# Editing a nanobody against an ArsR/SmtB family transcription factor

The target is an ArsR/SmtB family transcription factor from Pseudonocardiaceae.

Target sequence: MHDAMLAPERAIMTGMDAMRDDLLNRTDVFKALSDPVRLDLLVRIAAVDEISCTDLVADADVTASTVSYHVKILKAAELVAVRKQGRNYHYAAKPAALIEIAALLNLLATTKPARRTKHAA

Starting nanobody, numbered sequentially along the chain: QVQLQESGGGLVQAGGSLRLSCAASGRTDSIKAMGWFRKAPGKEREFVAAIDLRDSEAYYADSVKGRFAFSRDNAKNTVYLQMNSLKPEDTAVYYCVALAIVPLGRYSAVLLLYWGQGTQVTVSS

Co-folded model of the target and the binder:
């Protein structure tokens, strides 16, 4: 263990605590994205406006039960929408939910940690 | 290559209203969602709201739900955030954000995130 670089007062860093809490509240999303088959399915779904289960099965070379299993996880994480039309299922990415996660990660990657020497600015 | 221009910020008394707009220009055909984040003094940027441009489904942070609402006019590339019942804690720089999904082929896509320059909203008590 090394000394933190004058680690900010962890109990009172409200801004960084809020961002950390937001990211931790979305661990369901990160778990949903961590499976390579599921991620591949999400990418394929996001590449078009809407895709049927039949087309997704054919495109991804997986079974329908595999698609159903993974899409259920993606739907629970609010990353895809499922539309049932009779016996057919259609999938679309939920870009509004994607924008939230993408923006949080972008901000994490570009935000400098707060420094204790900059009190009044 | 998308540029976002926010407008509609300003100074308003508590309980008042403002309408923010965000106009996208450039290669906008791949934009699938737009939204707003805000940065208040002493805080990091936080999510405010987003709208799916395909079906106009919107969602909001709990802190603004019921007070803020998305709208779009006939312009495809402009969204509005109606902000009602404003409180001093709504004081922030509001940033428009857009998500583009650009297909690279049948089986892959790139996600591109664009930010505006921000517009100041100040709510006085």
């Amino acid at each position: 263990m090394h000394d933190a670089m004058l680690a900010p007062e962890r109990a009172i860093m409200t801004g960084m605590d809020a961002m950390r809490d937001d990211l931790l509240n979305r661990t369901d999303v990160f778990k949903a994205l961590s499976d390579p088959v599921r991620l591949d399915l999400l990418v394929r779904i996001a590449a078009v406006d809407e895709i049927s289960c039949t087309d997704l099965v054919a495109d991804a070379d997986v079974t329908a039960s595999t698609v159903s299993y993974h899409v259920k996880i993606l739907k629970a994480a609010e990353l895809v929408a499922v539309r049932k039309q009779g016996r057919n299922y259609h999938y679309a990415a939920k870009p509004a939910a994607l924008i939230e996660i993408a923006a949080l990660l972008n901000l994490l990657a570009t935000t400098k940690p707060a420094r204790r020497t900059k009190h009044a600015a | 290559q998308v540029q976002l221009q926010e407008s509609g910020g300003g100074l308003v008394q508590a309980g008042g209203s403002l309408r923010l707009s965000c106009a996208a220009s450039g290669r906008t055909d791949s934009i699938k969602a737009m939204g707003w984040f805000r940065k208040a003094p002493g805080k990091e940027r936080e999510f405010v709201a987003a709208i799916d441009l395909r079906d106009s489904e919107a969602y909001y942070a709990d802190s603004v739900k019921g007070r803020f609402a998305f709208s779009r006019d006939n312009a495809k590339n402009t969204v509005y955030l109606q902000m009602n019942s404003l409180k001093p804690e709504d004081t922030a720089v509001y940033y428009c954000v857009a998500l583009a999904i650009v297909p690279l082929g049948r089986y892959s896509a790139v996600l591109l995130l664009y930010w505006g320059q921000g517009t100041q909203v100040t709510v006085s008590s």

All structures and effects on binding described here are computed, not measured.

## Round 1: A33I, S108G and L113V

The binder's A33, in CDR1, rests on target P95. In CDR3, S108 grazes target V43, while L113 lies against target A102, A103 and N106. Can a variant with A33I, S108G and L113V at least equal the starting design?

No, its predicted binding falls far short, and the model cannot place it reliably. Isoleucine may crowd P95, or valine may lose leucine's reach, but the causes cannot be separated.

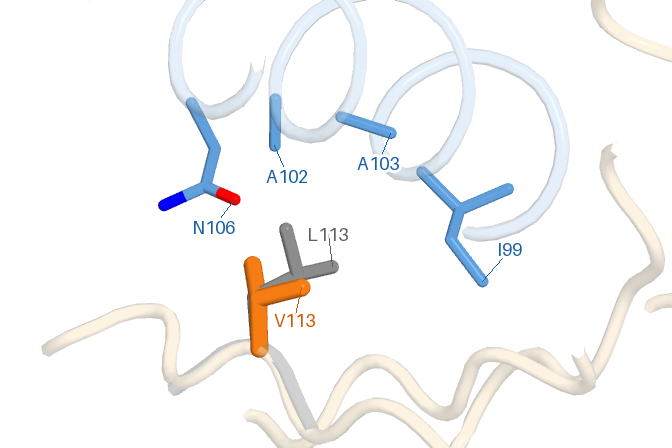
L113V, overlaid on the earlier pose near target I99, A102, A103 and N106, with the old side chain gray, the new one orange and target residues blue. In every panel, a dashed line is a polar contact in that particular model; the description keeps to bonds found in a majority of the models.

## Round 2: Y107Q

Y107, in the binder's CDR3, presses against target R44 and D59. Is Y107Q a gain or a loss?

Seemingly a gain in predicted binding, so the edit is kept. Glutamine only brushes target V43, R44 and A47, so added contact does not explain it. A flexible polar side chain may suit these charged surroundings better than a bulky ring.

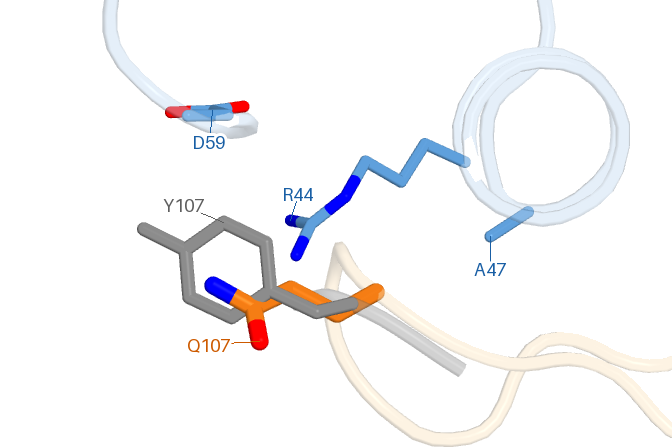
Y107Q with target R44, A47 and D59.

## Round 3: Y59W

The binder's Y59, in CDR2, hydrogen-bonds to target K94 and leans on A96. Suppose a colleague expects Y59W to weaken binding. Is that so?

No, predicted binding is comparable, and tyrosine stays. Tryptophan gives up the hydrogen bond but lies against target R26, A96 and A97, and this broader packing may offset the loss.

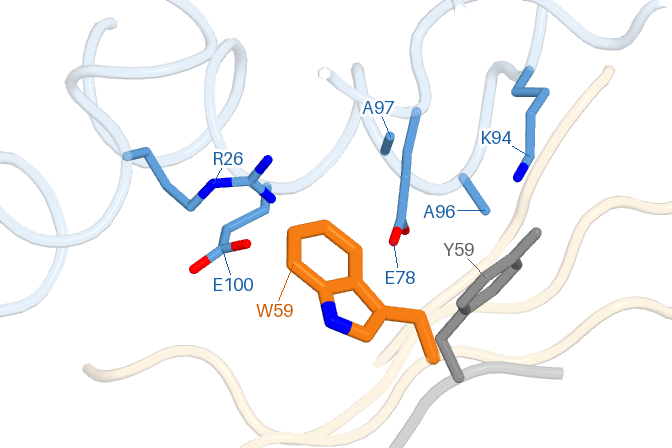
Y59W with target R26, K94, A96 and A97.

## Round 4: E57D and A109V

The binder's E57, in CDR2, just reaches target K94, and A109, in CDR3, sits on target A47. Do E57D and A109V help or hurt?

They are predicted to help, and both go forward. D57 forms a salt bridge with K94, while V109 covers V43, A46 and A47 on a target helix. The binder's D52 also settles against K94 and A96, hydrogen-bonding to the A96 backbone. Better charge pairing and fuller nonpolar packing could each contribute.

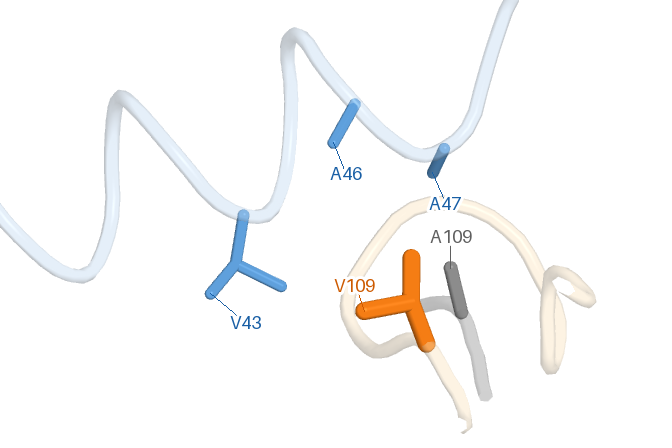
A109V with target V43, A46 and A47.

## Round 5: V109D

The binder's V109 now covers target V43, A46 and A47. We want something at least as good as the best design so far. Does V109D clear that bar?

No, it is predicted to bind far more weakly, with no dependable pose. A carboxylate against this nonpolar patch would probably shed water without finding a compensating partner.

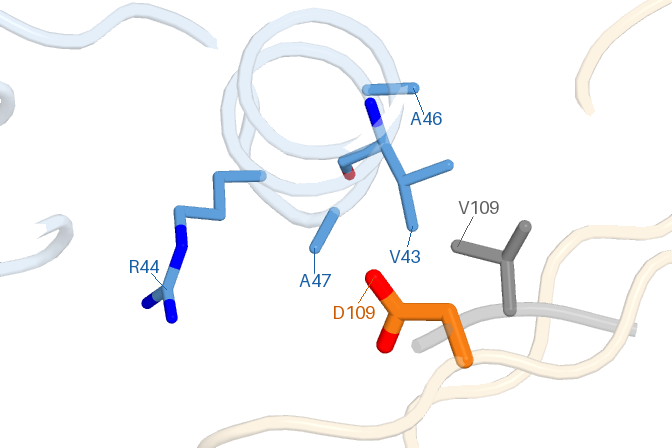
V109D with target V43, R44, A46 and A47.

## Round 6: D55G, L99I and L113F

The binder's D55, in CDR2, has no lasting target contact. In CDR3, L99 nestles against target P95, L98 and I99, and L113 against A103 and N106. Would you call D55G, L99I and L113F a gain or a loss?

Seemingly a large loss: predicted binding drops and the pose is uncertain. Both leucine replacements stay hydrophobic, so shape may matter here, although glycine could also loosen CDR2.

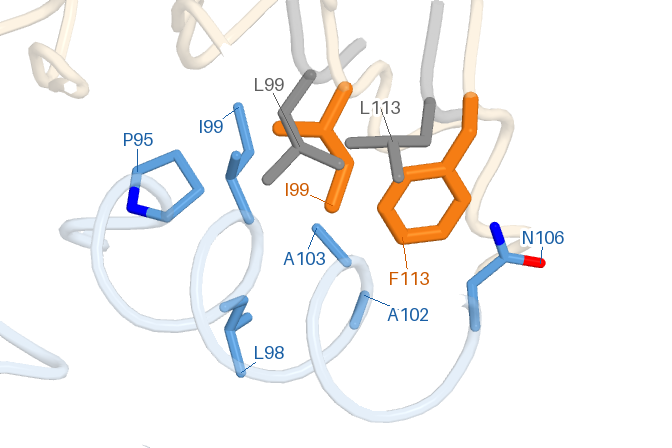
L99I and L113F with target P95, L98, I99, A103 and N106.

## Round 7: V109Y

Return to the binder's V109, seated on target V43, A46 and A47. Is a colleague right to think V109Y binds more poorly?

Yes, much more poorly in the prediction. Tyrosine touches target V43, R44 and A47, and the interface shifts. Binder A50 and R54 gain contacts with target I99 and D49, while binder Y59, I101 and P103 lose theirs with target E78, P95 and A47, respectively. Together with the aspartate result, this suggests a site suited to a small nonpolar side chain.

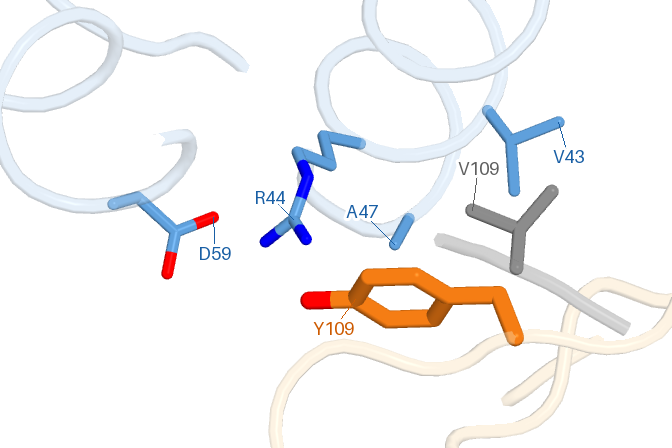
V109Y with target V43, R44, A47 and D59, the old binder overlaid on the new pose.

## Round 8: Y59F and L99Y

The binder's Y59 touches target E78 and A96 and hydrogen-bonds to K94. Its L99 meets target P95, L98 and I99. Do Y59F and L99Y help or hurt?

They hurt predicted binding badly, leaving no trustworthy pose. Phenylalanine cannot make the hydrogen bond, but tryptophan lost it without harm. Suspicion therefore leans toward crowding by tyrosine at 99, though that edit is not isolated.

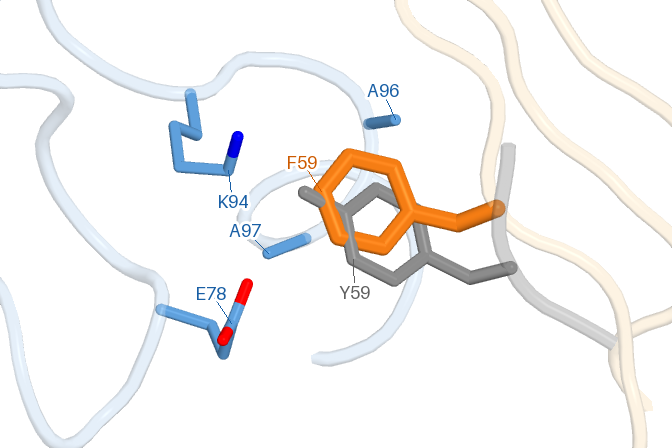
Y59F with target E78, K94, A96 and A97.

## Round 9: D52R and P103F

The binder's D52, in CDR2, lies against target K94 and A96 and bonds to the A96 backbone. P103, in CDR3, rests on target A47. Do D52R and P103F hold up against the best design so far?

No, predicted binding falls well short, and no convincing arrangement emerges. Arginine would bring positive charge beside K94 and remove a hydrogen-bond acceptor, while phenylalanine may be too large beside A47.

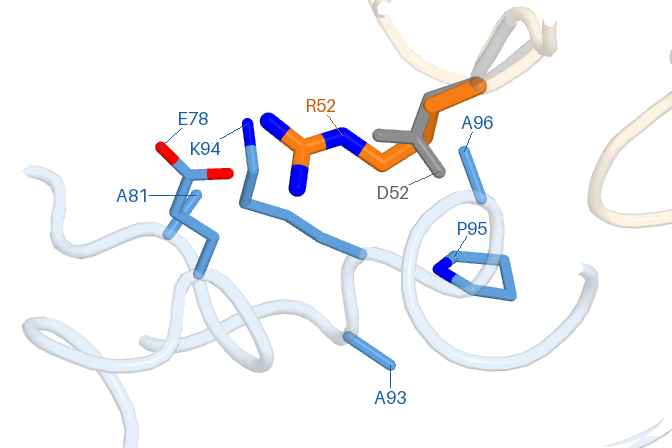
D52R, overlaid on the earlier pose, with target E78, K94, P95 and A96.

## Round 10: R106Y

R106, in the binder's CDR3, forms a salt bridge with target D59. In your view, is R106Y a gain or a loss?

Seemingly a loss in predicted binding. Tyrosine finds no stable partner, and binder V109 slips off target A46. The charge pair probably helps hold this stretch of the loop in place.

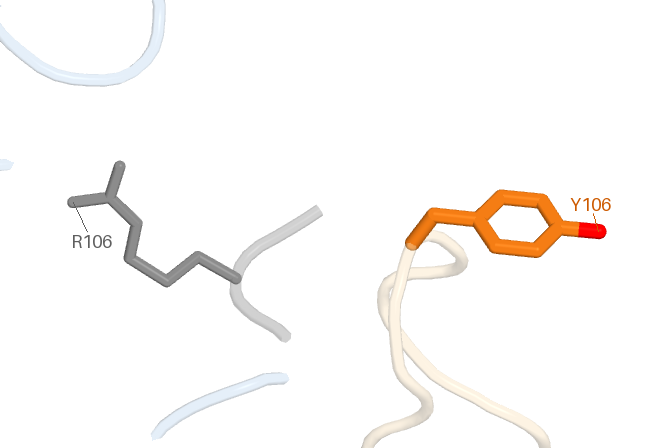
R106Y, with the old binder overlaid on the new pose and no target residue near enough to draw.

## Round 11: D52H and Y59H

The binder's D52 and Y59 both touch target A96, hydrogen-bonding to its backbone and to K94, respectively. A colleague suspects that D52H with Y59H weakens binding. Do you agree?

The prediction sides with the colleague. H52 lies on target P95 and H59 hydrogen-bonds to target E100, but both original bonds disappear, and binder I101 leaves P95. The new contacts apparently do not make up for the old.

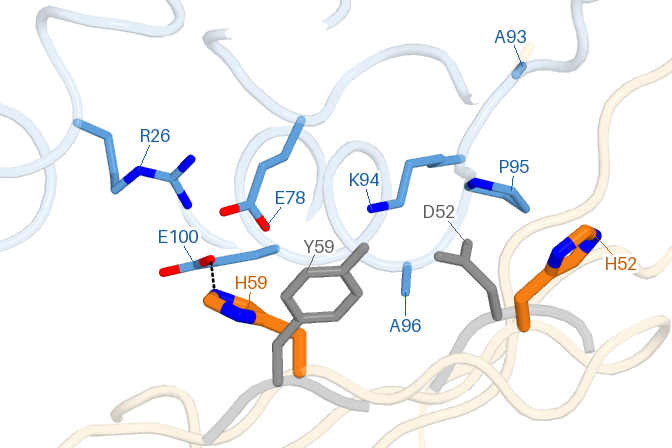
Y59H and D52H with target K94, P95, A96 and E100.

## Round 12: D52I and Y59N

Take the same binder pair, D52 and Y59, with their hydrogen bonds to target A96 and K94. Do D52I and Y59N help or hurt?

They are predicted to hurt greatly, and the binder's placement becomes unreliable. Isoleucine's side chain cannot accept a hydrogen bond, and asparagine lacks tyrosine's reach and packing surface. Either could be responsible.

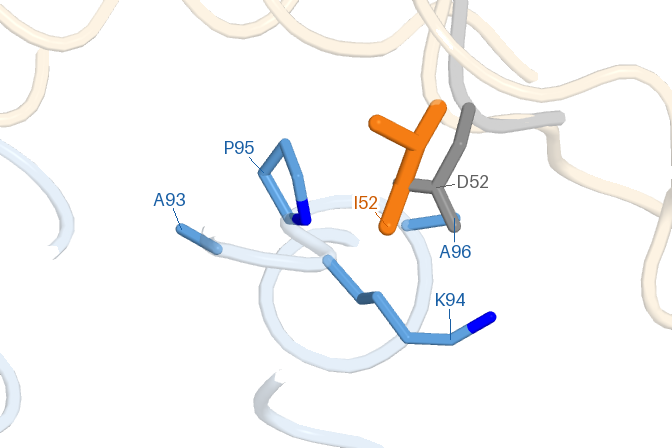
D52I, overlaid on the earlier pose, with target A93, K94, P95 and A96.

## Round 13: A100S, R106K and L112S

In the binder's CDR3, A100 and L112 make no persistent target contact, while R106 pairs with target D59. Can A100S, R106K and L112S match the best design so far?

Yes, they surpass it in predicted binding, and all three are kept. Lysine preserves the salt bridge, and neither serine engages the target. The contacts leave the gain unexplained, and no single edit can take credit.

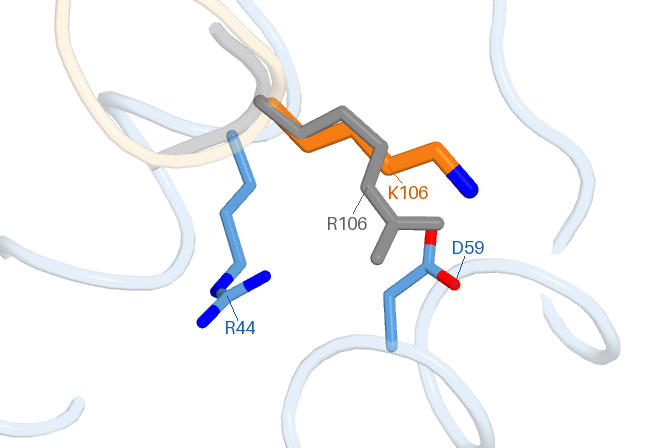
R106K with target R44 and D59.

## Round 14: G35Y, L99V and L113F

The binder's G35, in CDR1, skims target I99. Its L99 meets target P95, L98 and I99, and its L113 meets A103 and N106. Are G35Y, L99V and L113F a gain or a loss?

Seemingly a heavy loss in predicted binding, without a credible pose. Tyrosine may not fit where glycine sat, and altering both leucines could spoil the fit along the target helix.

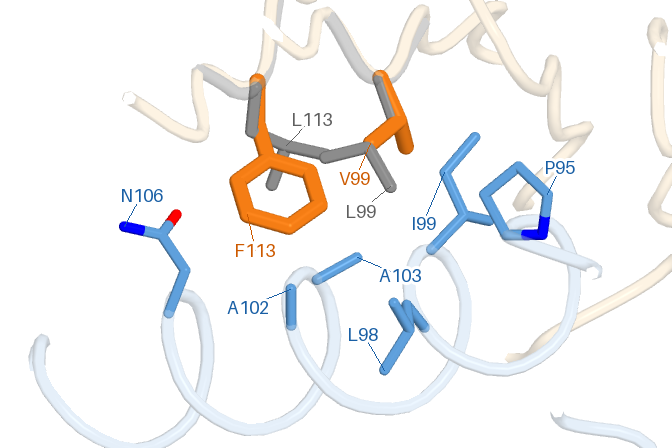
L113F and L99V, overlaid on the earlier pose, with target P95, L98, I99, A103 and N106.

## Round 15: V102K, P103A and L104R

In the binder's CDR3, P103 touches target A47, while V102 and L104 have no regular contact. Would a colleague be right that V102K, P103A and L104R weaken binding?

No, predicted binding is about the same, and the edits are not adopted. Alanine still touches A47, and neither new charge finds a target partner. Those flanking positions probably face solvent.

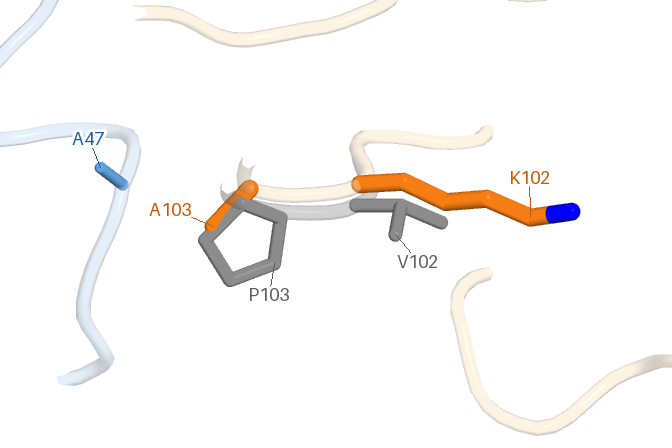
P103A and V102K with target A47.

## Round 16: A33N and P103V

The binder's A33 now tucks against target P95, A96 and I99, and its P103 rests on target A47. Do A33N and P103V help or hurt?

They hurt predicted binding severely, and the model settles on no clear pose. Asparagine would push a larger, polar group into a snug nonpolar site, while branched valine might disturb CDR3. Their effects cannot be told apart.

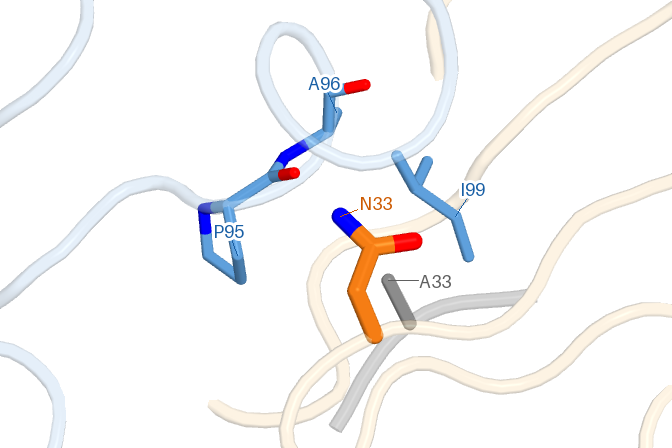
A33N with target P95, A96 and I99.

## What this target wants

The best design comes from round 13 and carries E57D, A100S, R106K, Y107Q, A109V and L112S. It is predicted to bind far better than the start, with moderate confidence in the modelled interface.

Its sequence: QVQLQESGGGLVQAGGSLRLSCAASGRTDSIKAMGWFRKAPGKEREFVAAIDLRDSDAYYADSVKGRFAFSRDNAKNTVYLQMNSLKPEDTAVYYCVALSIVPLGKQSVVLSLYWGQGTQVTVSS

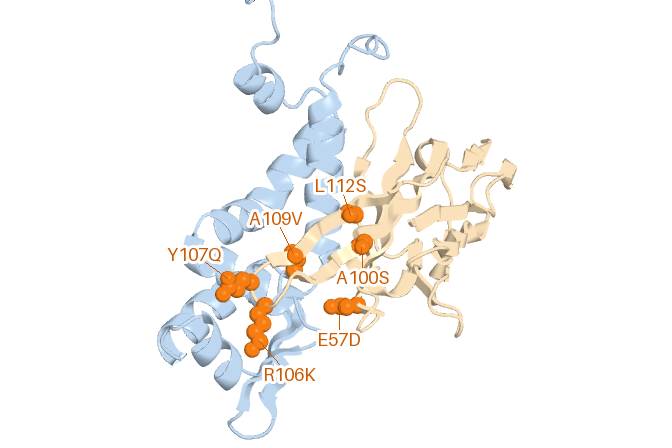
The whole final complex, with the target pale blue, the binder pale orange and side chains that differ from the start as orange spheres.

The predictions favor close nonpolar packing along the target helix from P95 to L107. Binder A33, V97, L99 and L113 supply it, alongside framework F37, F47 and W115, which were never varied. Keeping alanine at 33 and leucine at 99 and 113 looks safest: every variant changing them fared far worse, though always with other edits present.

Around target K94 and A96, the favored binder has aspartates at 52 and 57 and a large aromatic at 59, either tyrosine or tryptophan. Nearby, its untested R54 pairs with target E50.

At target V43, A46 and A47, the predictions favor small nonpolar binder residues: valine at 109, and proline or alanine at 103. Beside them, a positive charge at 106 pairs with target D59, and glutamine is preferred to tyrosine at 107. Binder positions 102 and 104 appear to tolerate positive charge. The clearest things to avoid, each shown by a single edit, are aspartate or a bulky tyrosine at 109 and an uncharged tyrosine in place of the salt bridge at 106.